Side-chain replacements in a minibinder against ribosomal protein bL17

The target was the bacterial large ribosomal subunit protein bL17.

Target sequence: MRHRLAHRKLNRDSAGRKALLRGLATQLIEYGTVVTTIERAKELRKVVEPLVALARVDSVNNRRSAAATLYSKKSVGDLFSRVAPANATRQGGYTRILKLGLRPGDNARRAIIEFVEPTAIKAAETTAPVAAN

Starting binder sequence: GYSPEEIDRLEYQVLRDMNKVRYIMIQAEKGKSIEEIRELIRKVDLPAMKSRAEKLLKVTESEIFKKYLKKMIENLNKLLALQ

The two are predicted to dock like this:
């Protein structure tokens, strides 16, 4: 029988955990910041910092390697064109984790994980509707 | 009252805004010209960012987040004055 919380330990569903971390990595690279649990933030760091290091050299092979982890073409582009250049002078330590404390009622230890160097702002998408005649 | 999901969505948007504000403030500290800073400001919606940050400040229970939000709002006011 399924236990209340015992089957939710971090080490029992590696395929699901890998997919979760890939999604978080995609979000972190696109937006520069993510809120998650402290445990997931620590694991996410281990996924994302090698990607930033890889992206210091912009090549077809390196973009293909990043695409094996990142879910979107947009996030691969962001990694190589915005995130890696912002960190060109760093040798590791690309992210920081800020503990938010416990949220009342759900007992989750939340944290912010974000890039230490903020990334360049993309041009705002101006999408005023253009009415067809 | 906001639901937990509504607060999570607001937090997420405000964090995206906060990173953009951090970038602009760092460019100003690096000595970018006022016109270069105004060009960056044109890429964002400062009034909307301020509105969202103020909403989150009223509802968040995190003292750490409150500290960051107050600094963010201070910086947003400086940028609004440059427009």
């Amino acid at each position: 029988m399924r236990h209340r919380l015992a089957h939710r330990k971090l080490n029992r569903d590696s395929a699901g955990r890998k997919a979760l971390l890939r999604g978080l990595a995609t979000q972190l690279i696109e937006y520069g910041t993510v809120v998650t649990t402290i445990e997931r933030a620590k694991e996410l760091r281990k996924v994302v910092e090698p990607l930033v290091a890889l992206a210091r050299v912009d090549s077809v092979n390196n973009r293909r390697s990043a695409a094996a982890t990142l879910y979107s073409k947009k996030s691969v582009g962001d990694l190589f064109s915005r995130v890696a250049p912002a960190n060109a002078t760093r040798q590791g330590g690309y992210t920081r984790i800020l503990k938010l404390g416990l949220r009342p009622g759900d007992n989750a230890r939340r944290a912010i994980i974000e890039f230490v160097e903020p990334t360049a702002i993309k041009a705002a998408e101006t999408t005023a509707p253009v009415a067809a005649n | 009252g906001y639901s937990p999901e509504e607060i999570d969505r607001l937090e997420y948007q405000v964090l995206r805004d906060m990173n953009k504000v951090r970038y602009i403030m760092i460019q100003a500290e690096k000595g970018k010209s006022i016109e270069e800073i105004r060009e960056l400001i044109r890429k964002v919606d400062l009034p909307a960012m301020k509105s969202r940050a103020e909403k989150l400040l009223k509802v968040t229970e995190s003292e750490i987040f409150k500290k960051y939000l107050k600094k963010m709002i201070e910086n947003l006011n400086k940028l609004l004055a440059l427009q």

Every structure and effect on binding described here was a computed prediction, and none was measured.

Variant 1. Swapping Tyr23Val into the starting binder, our first template, gave a much weaker predicted binder. Tyr23, on helix 1, had lain against the target loop from Pro118 to Ile121, and with valine the binder could not be placed reliably. Valine was probably too small to cover that loop.

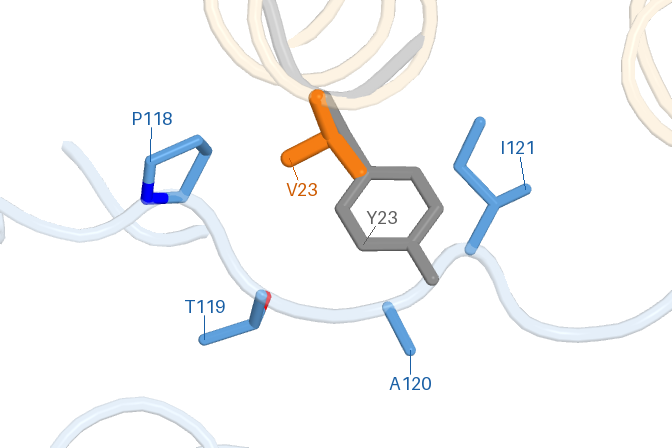
Tyr23Val overlaid on the template's pose, with the old side chain gray, the new one orange and target Pro118 to Ile121 blue. Only one of the repeated predictions is pictured each time, with dashes for its possible hydrogen bonds; the text goes by what most predictions agree on, which may be fewer bonds.

Variant 2. Predicted affinity after Asn19Pro was reduced. Asn19 had only grazed target Tyr31, Gly32 and Pro118, yet the binding mode became uncertain. Proline lacks a backbone amide hydrogen and may have distorted helix 1.

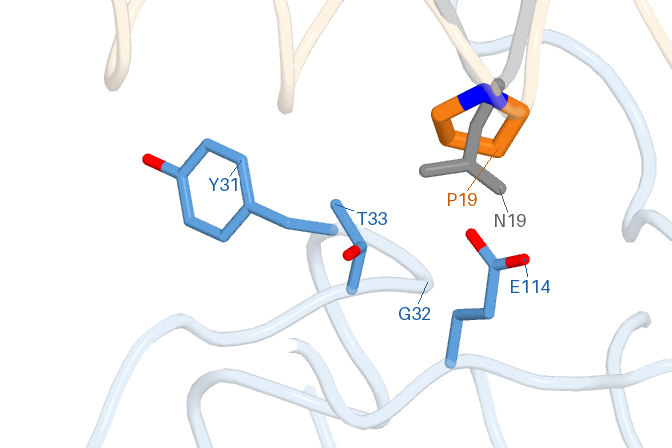
Asn19Pro with target Tyr31, Gly32, Thr33 and Glu114.

Variant 3. After Tyr12Leu/Arg22Phe, the computed affinity was far lower, and no dependable complex emerged. On helix 1, Tyr12 had hardly met the target, whereas Arg22 had formed a salt bridge with target Glu114, hydrogen-bonded to the backbone of Phe115 and Val116, and rested on Pro118. That made Arg22Phe the likelier cause, although the replacements were not separated.

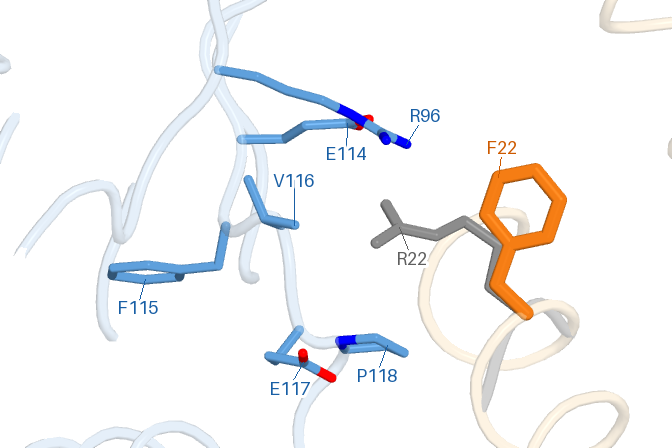
Arg22Phe overlaid on the template's pose, with target Arg96 and Glu114 to Pro118.

Variant 4. Introducing Glu11Gln was predicted to leave a much weaker binder. Glu11, on helix 1, had paired with target Arg110, and with glutamine the pose was unresolved. Since the side chains are similar in size, the negative charge was probably what mattered.

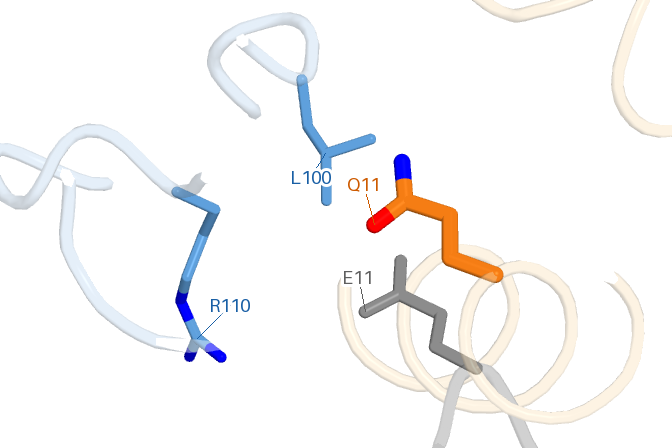
Glu11Gln with target Leu100 and Arg110.

Variant 5. Modelled affinity after Arg22Ile was sharply reduced, and the binder's placement became doubtful. Short, branched isoleucine presumably could neither reproduce arginine's hydrogen bonds nor offer the target enough surface to compensate.

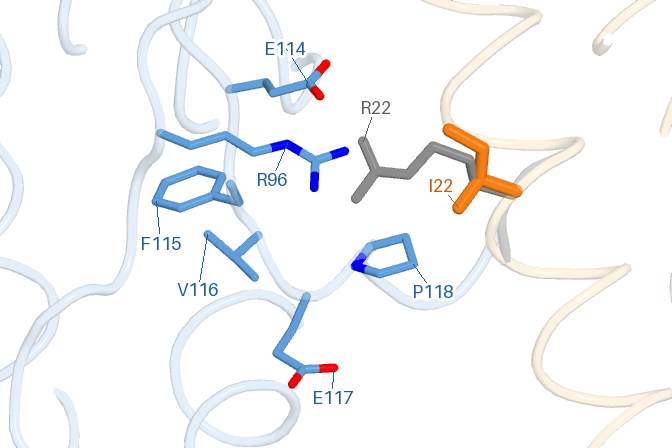
Arg22Ile overlaid on the template's pose, with target Arg96 and Glu114 to Pro118.

Variant 6. After Tyr68Arg, the predicted affinity was higher. Tyr68, on helix 4, had leaned on target Leu98. Arginine kept that contact and added a salt bridge to target Glu114, which apparently outweighed the nearby positive charge of target Arg96. This variant became the template.

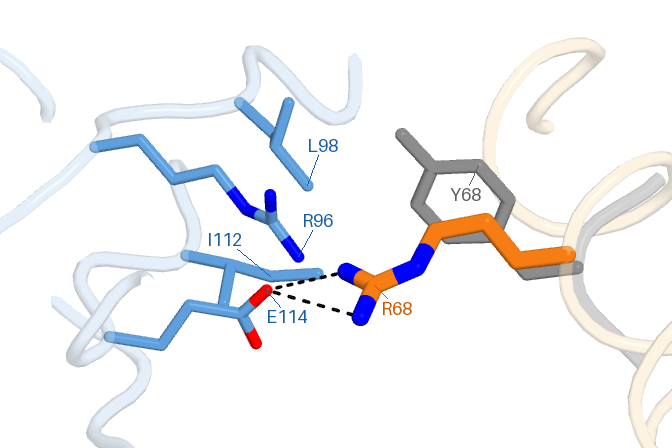
Tyr68Arg with target Arg96, Leu98, Ile112 and Glu114.

Variant 7. Swapping in Asp45Leu left a weaker binder in the prediction. Neither residue at this loop position made a lasting target contact. Elsewhere, binder Asn19 gained a hydrogen bond to the backbone of target Tyr31, while binder Lys43 came away from target Ile121. These changes did not clearly explain the loss.

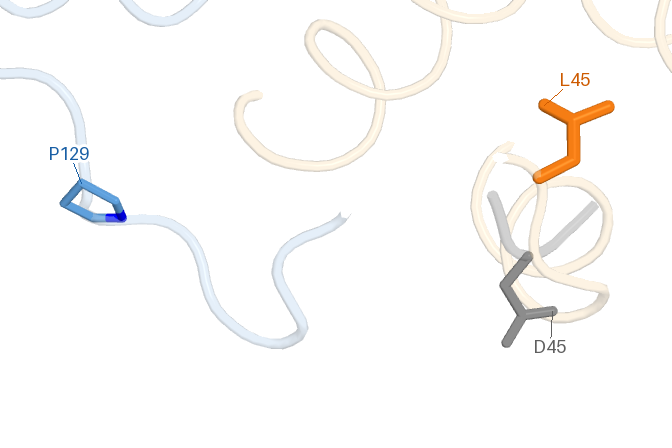
Asp45Leu with target Pro129.

Variant 8. Expected affinity after Arg68Phe was greatly reduced. Phenylalanine still sat against target Leu98 but gave up the salt bridge to Glu114, suggesting that packing alone served this site less well. New contacts from binder Tyr12 and Asn19 did not make up the difference.

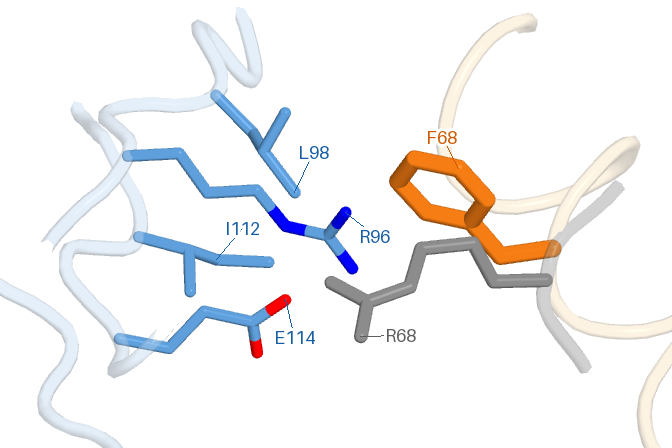
Arg68Phe with target Arg96, Leu98, Ile112 and Glu114.

Variant 9. After Leu15Phe, the modelled affinity was much lower. Leu15, on helix 1, had rested on target Ile112. The ring also reached target Thr33, Leu98 and Glu114, and the binder shifted, picking up contacts elsewhere. The extra bulk probably pushed the helix out of a better fit against the target's strands.

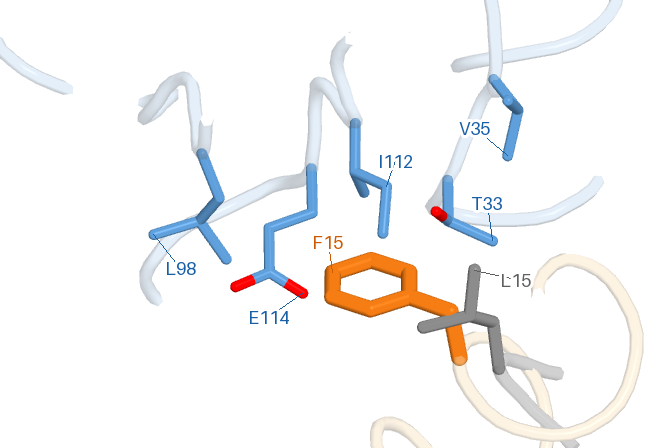
Leu15Phe with target Thr33, Val35, Leu98, Ile112 and Glu114.

Variant 10. Bringing in Asp8Glu/Ile26Arg gave a stronger predicted binder. On helix 1, Glu8 lost the salt bridges Asp8 had made with target Arg103 and Arg110. Arg26 preserved isoleucine's contact with target Pro118 and paired with Glu117, as binder Lys30 now did too. Engaging that acidic residue plausibly drove the gain, though neither replacement was tested alone. Both entered the template.

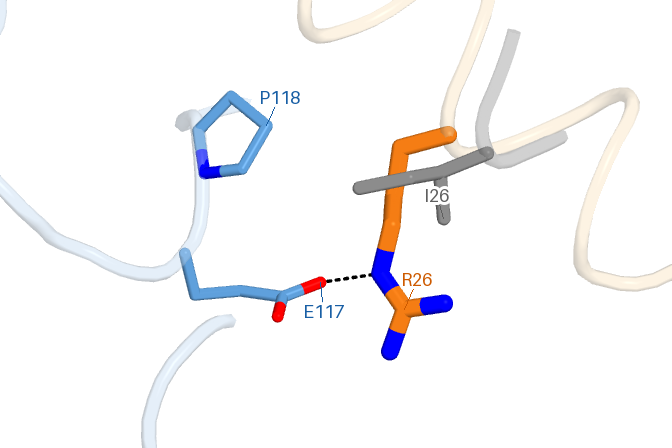
Ile26Arg with target Glu117 and Pro118.

Variant 11. Computed affinity after Arg22Met/Arg68Phe was severely reduced, and the pose could not be trusted. Both arginines that had paired with target Glu114 were gone. Arg68Phe had already been costly alone, so methionine's share remained unknown.

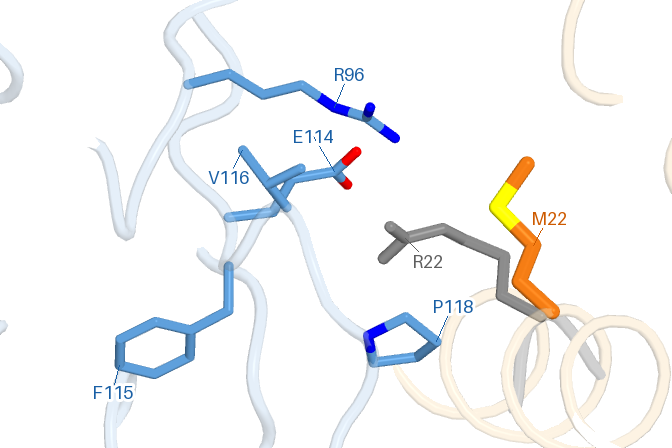
Arg22Met overlaid on the template's pose, with target Arg96, Glu114 to Val116 and Pro118.

Variant 12. After Tyr12Thr, the expected affinity was higher. Neither side chain at this helix 1 position held a steady contact with the target, so the contacts offered no explanation. Thr12 was carried into the template.

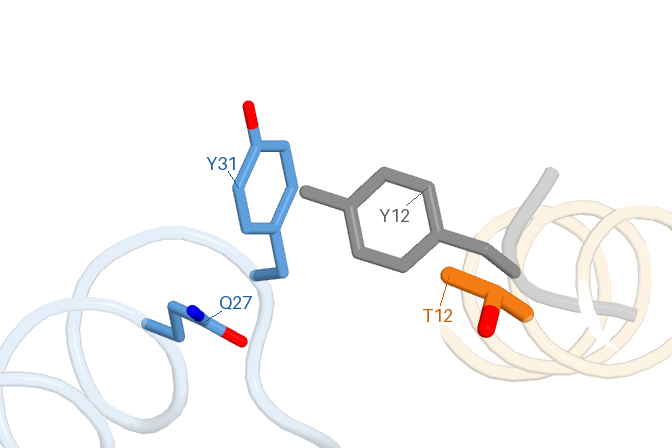
Tyr12Thr with target Gln27 and Tyr31.

Variant 13. Swapping in Arg22Trp/Lys43Met left predicted binding about as good as before. Trp22 traded arginine's polar bonds for packing along target Val116, Glu117 and Pro118. On helix 2, Met43 settled against target Ile121 to Ala123, a stretch lysine had only skimmed. Binder Asn19 lost its bond to target Tyr31, and binder Lys30 its bridge to Glu117. Broader packing may have balanced these losses, and the template was kept.

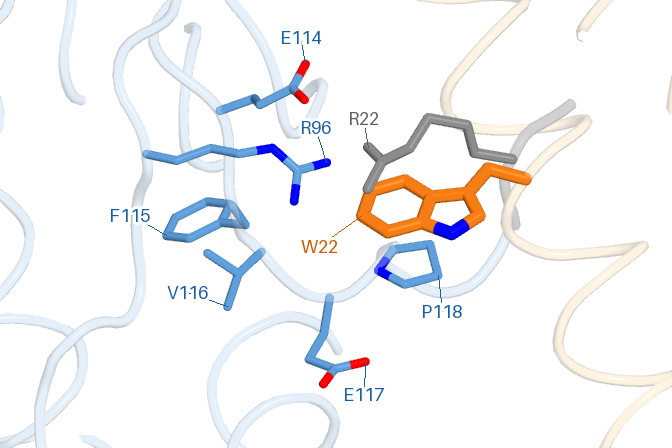
Arg22Trp with target Arg96 and Glu114 to Pro118.

Variant 14. Predicted affinity after Leu15Val was essentially unchanged. Valine retained target Ile112 and added Thr33 and Val35, while binder Ser62 and Phe65 gained contacts with target Leu100 and Ile112, respectively. This patch seemed to accept a smaller aliphatic side chain more readily than a ring. Leu15 stayed in the template.

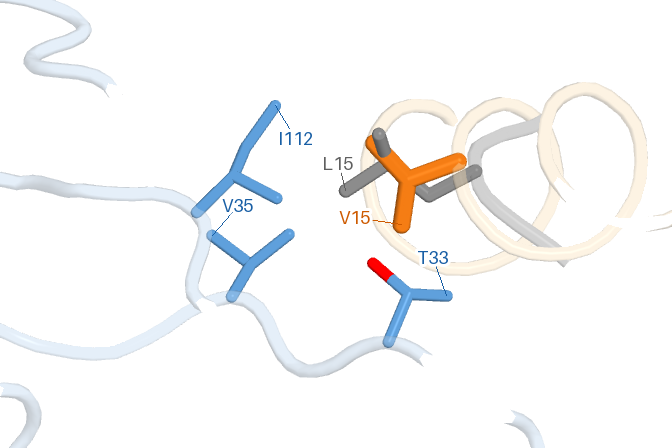
Leu15Val with target Thr33, Val35 and Ile112.

Variant 15. After Arg52Pro/Glu61Asp, the computed affinity was about the same. Position 52, on helix 3, had no stable target contact either way, and loop residue 61 lost only a glancing touch on target Pro104. Binder Ile64 and Phe65 gained packing on target Leu98 and Ile112, perhaps offsetting the loss of binder Arg22's bridge to Glu114. Neither replacement was kept.

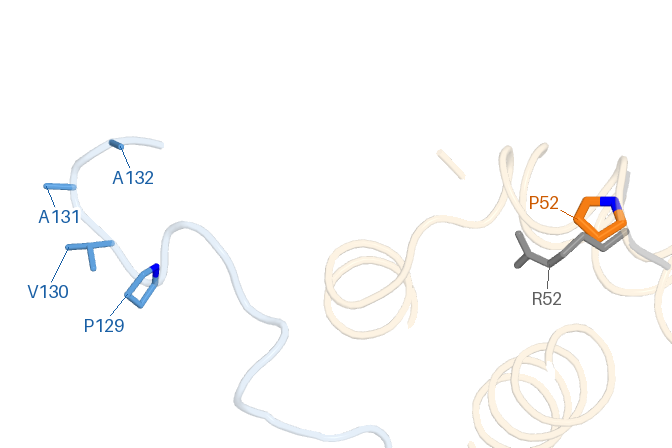
Arg52Pro with target Pro129 to Ala132.

Variant 16. Introducing Lys43Glu left a roughly equal binder in the prediction, and the template stood. Both side chains merely brushed the target around Ala123 and Ala124, which may be why reversing the charge mattered little.

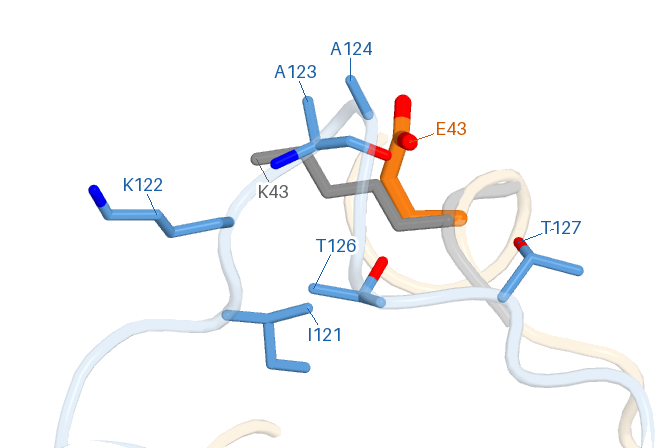
Lys43Glu with target Ile121 to Ala124, Thr126 and Thr127.

Variant 17. Modelled affinity after Lys43Ile was practically unchanged. Isoleucine turned lysine's faint contact with target Ile121 into hydrophobic packing, but this apparently added little. The template retained Lys43.

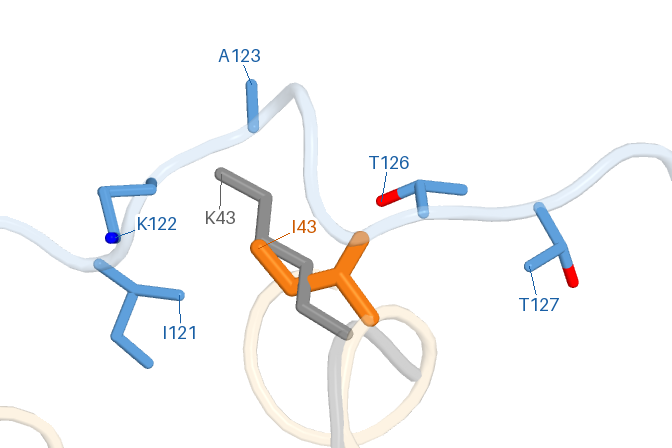
Lys43Ile with target Ile121 to Ala123, Thr126 and Thr127.

Variant 18. After Arg68Asp, the predicted affinity was far lower. Aspartate scarcely reached target Arg96 and Leu98, the bridge to Glu114 vanished, and binder Asn19, Arg22 and Arg26 also lost contacts. The side chain was probably both too short for the target's Leu98 and unsuited in charge to its Glu114.

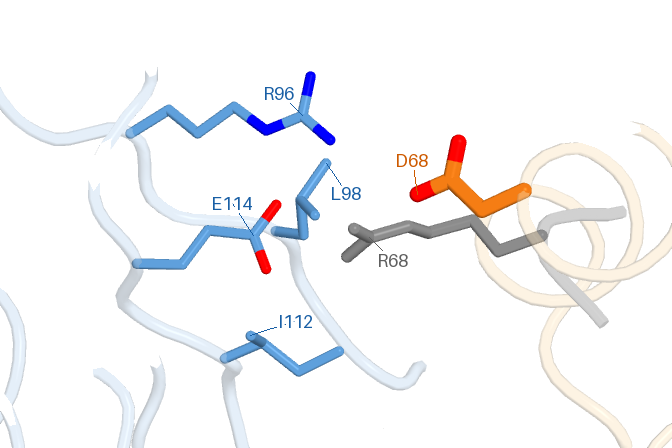
Arg68Asp with target Arg96, Leu98, Ile112 and Glu114.

Variant 19. Swapping in Asn19His gave a stronger predicted binder. Asn19 had hydrogen-bonded to the backbone of target Tyr31 and Gly32 and touched Thr33. Histidine instead lay against target Gly32 and Pro118 and hydrogen-bonded to both the backbone and side chain of Thr119. Its polar ring may have suited the gap between these target loops, and it was kept.

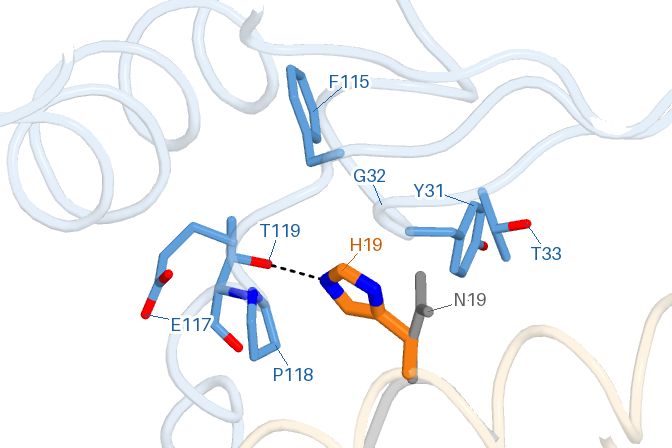
Asn19His with target Tyr31 to Thr33, Phe115 and Glu117 to Thr119.

That variant was the best overall. It carried Asp8Glu/Tyr12Thr/Asn19His/Ile26Arg/Tyr68Arg and was predicted to bind far better than the start, with a confidently modelled interface.

Final binder sequence: GYSPEEIERLETQVLRDMHKVRYIMRQAEKGKSIEEIRELIRKVDLPAMKSRAEKLLKVTESEIFKKRLKKMIENLNKLLALQ

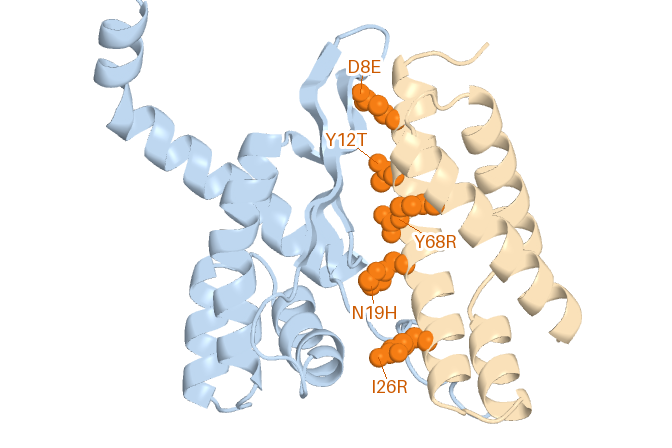
The final complex, with the target pale blue, the binder pale orange and the side chains that differ from the start as orange spheres.

The predictions favored an interface carried by helix 1 and supported by helix 4. Facing the target's strands, they preferred an acid at binder position 11 for Arg110, a modest aliphatic residue at 15 for Ile112, and arginine at 68 to reach both Leu98 and Glu114. In the final complex, binder Glu8 also paired with target Arg103, while binder Ile64 and Phe65 covered target Leu98 and Leu100.

Along the target loop from Val116 to Ile121, they favored histidine at binder position 19, a broad tyrosine ring at 23 and probably a positive side chain at 26 for target Glu117. Arginine suited position 22, where tryptophan was tolerated in the company of Met43. Threonine was preferred to tyrosine at 12 for no evident reason, and position 43 accepted varied chemistry.

The changes to avoid, by these predictions, were neutralizing Glu11, an aromatic ring at 15, proline at 19, small branched residues at 22 or 23, leucine at 45, and an aromatic or acidic residue in place of Arg68.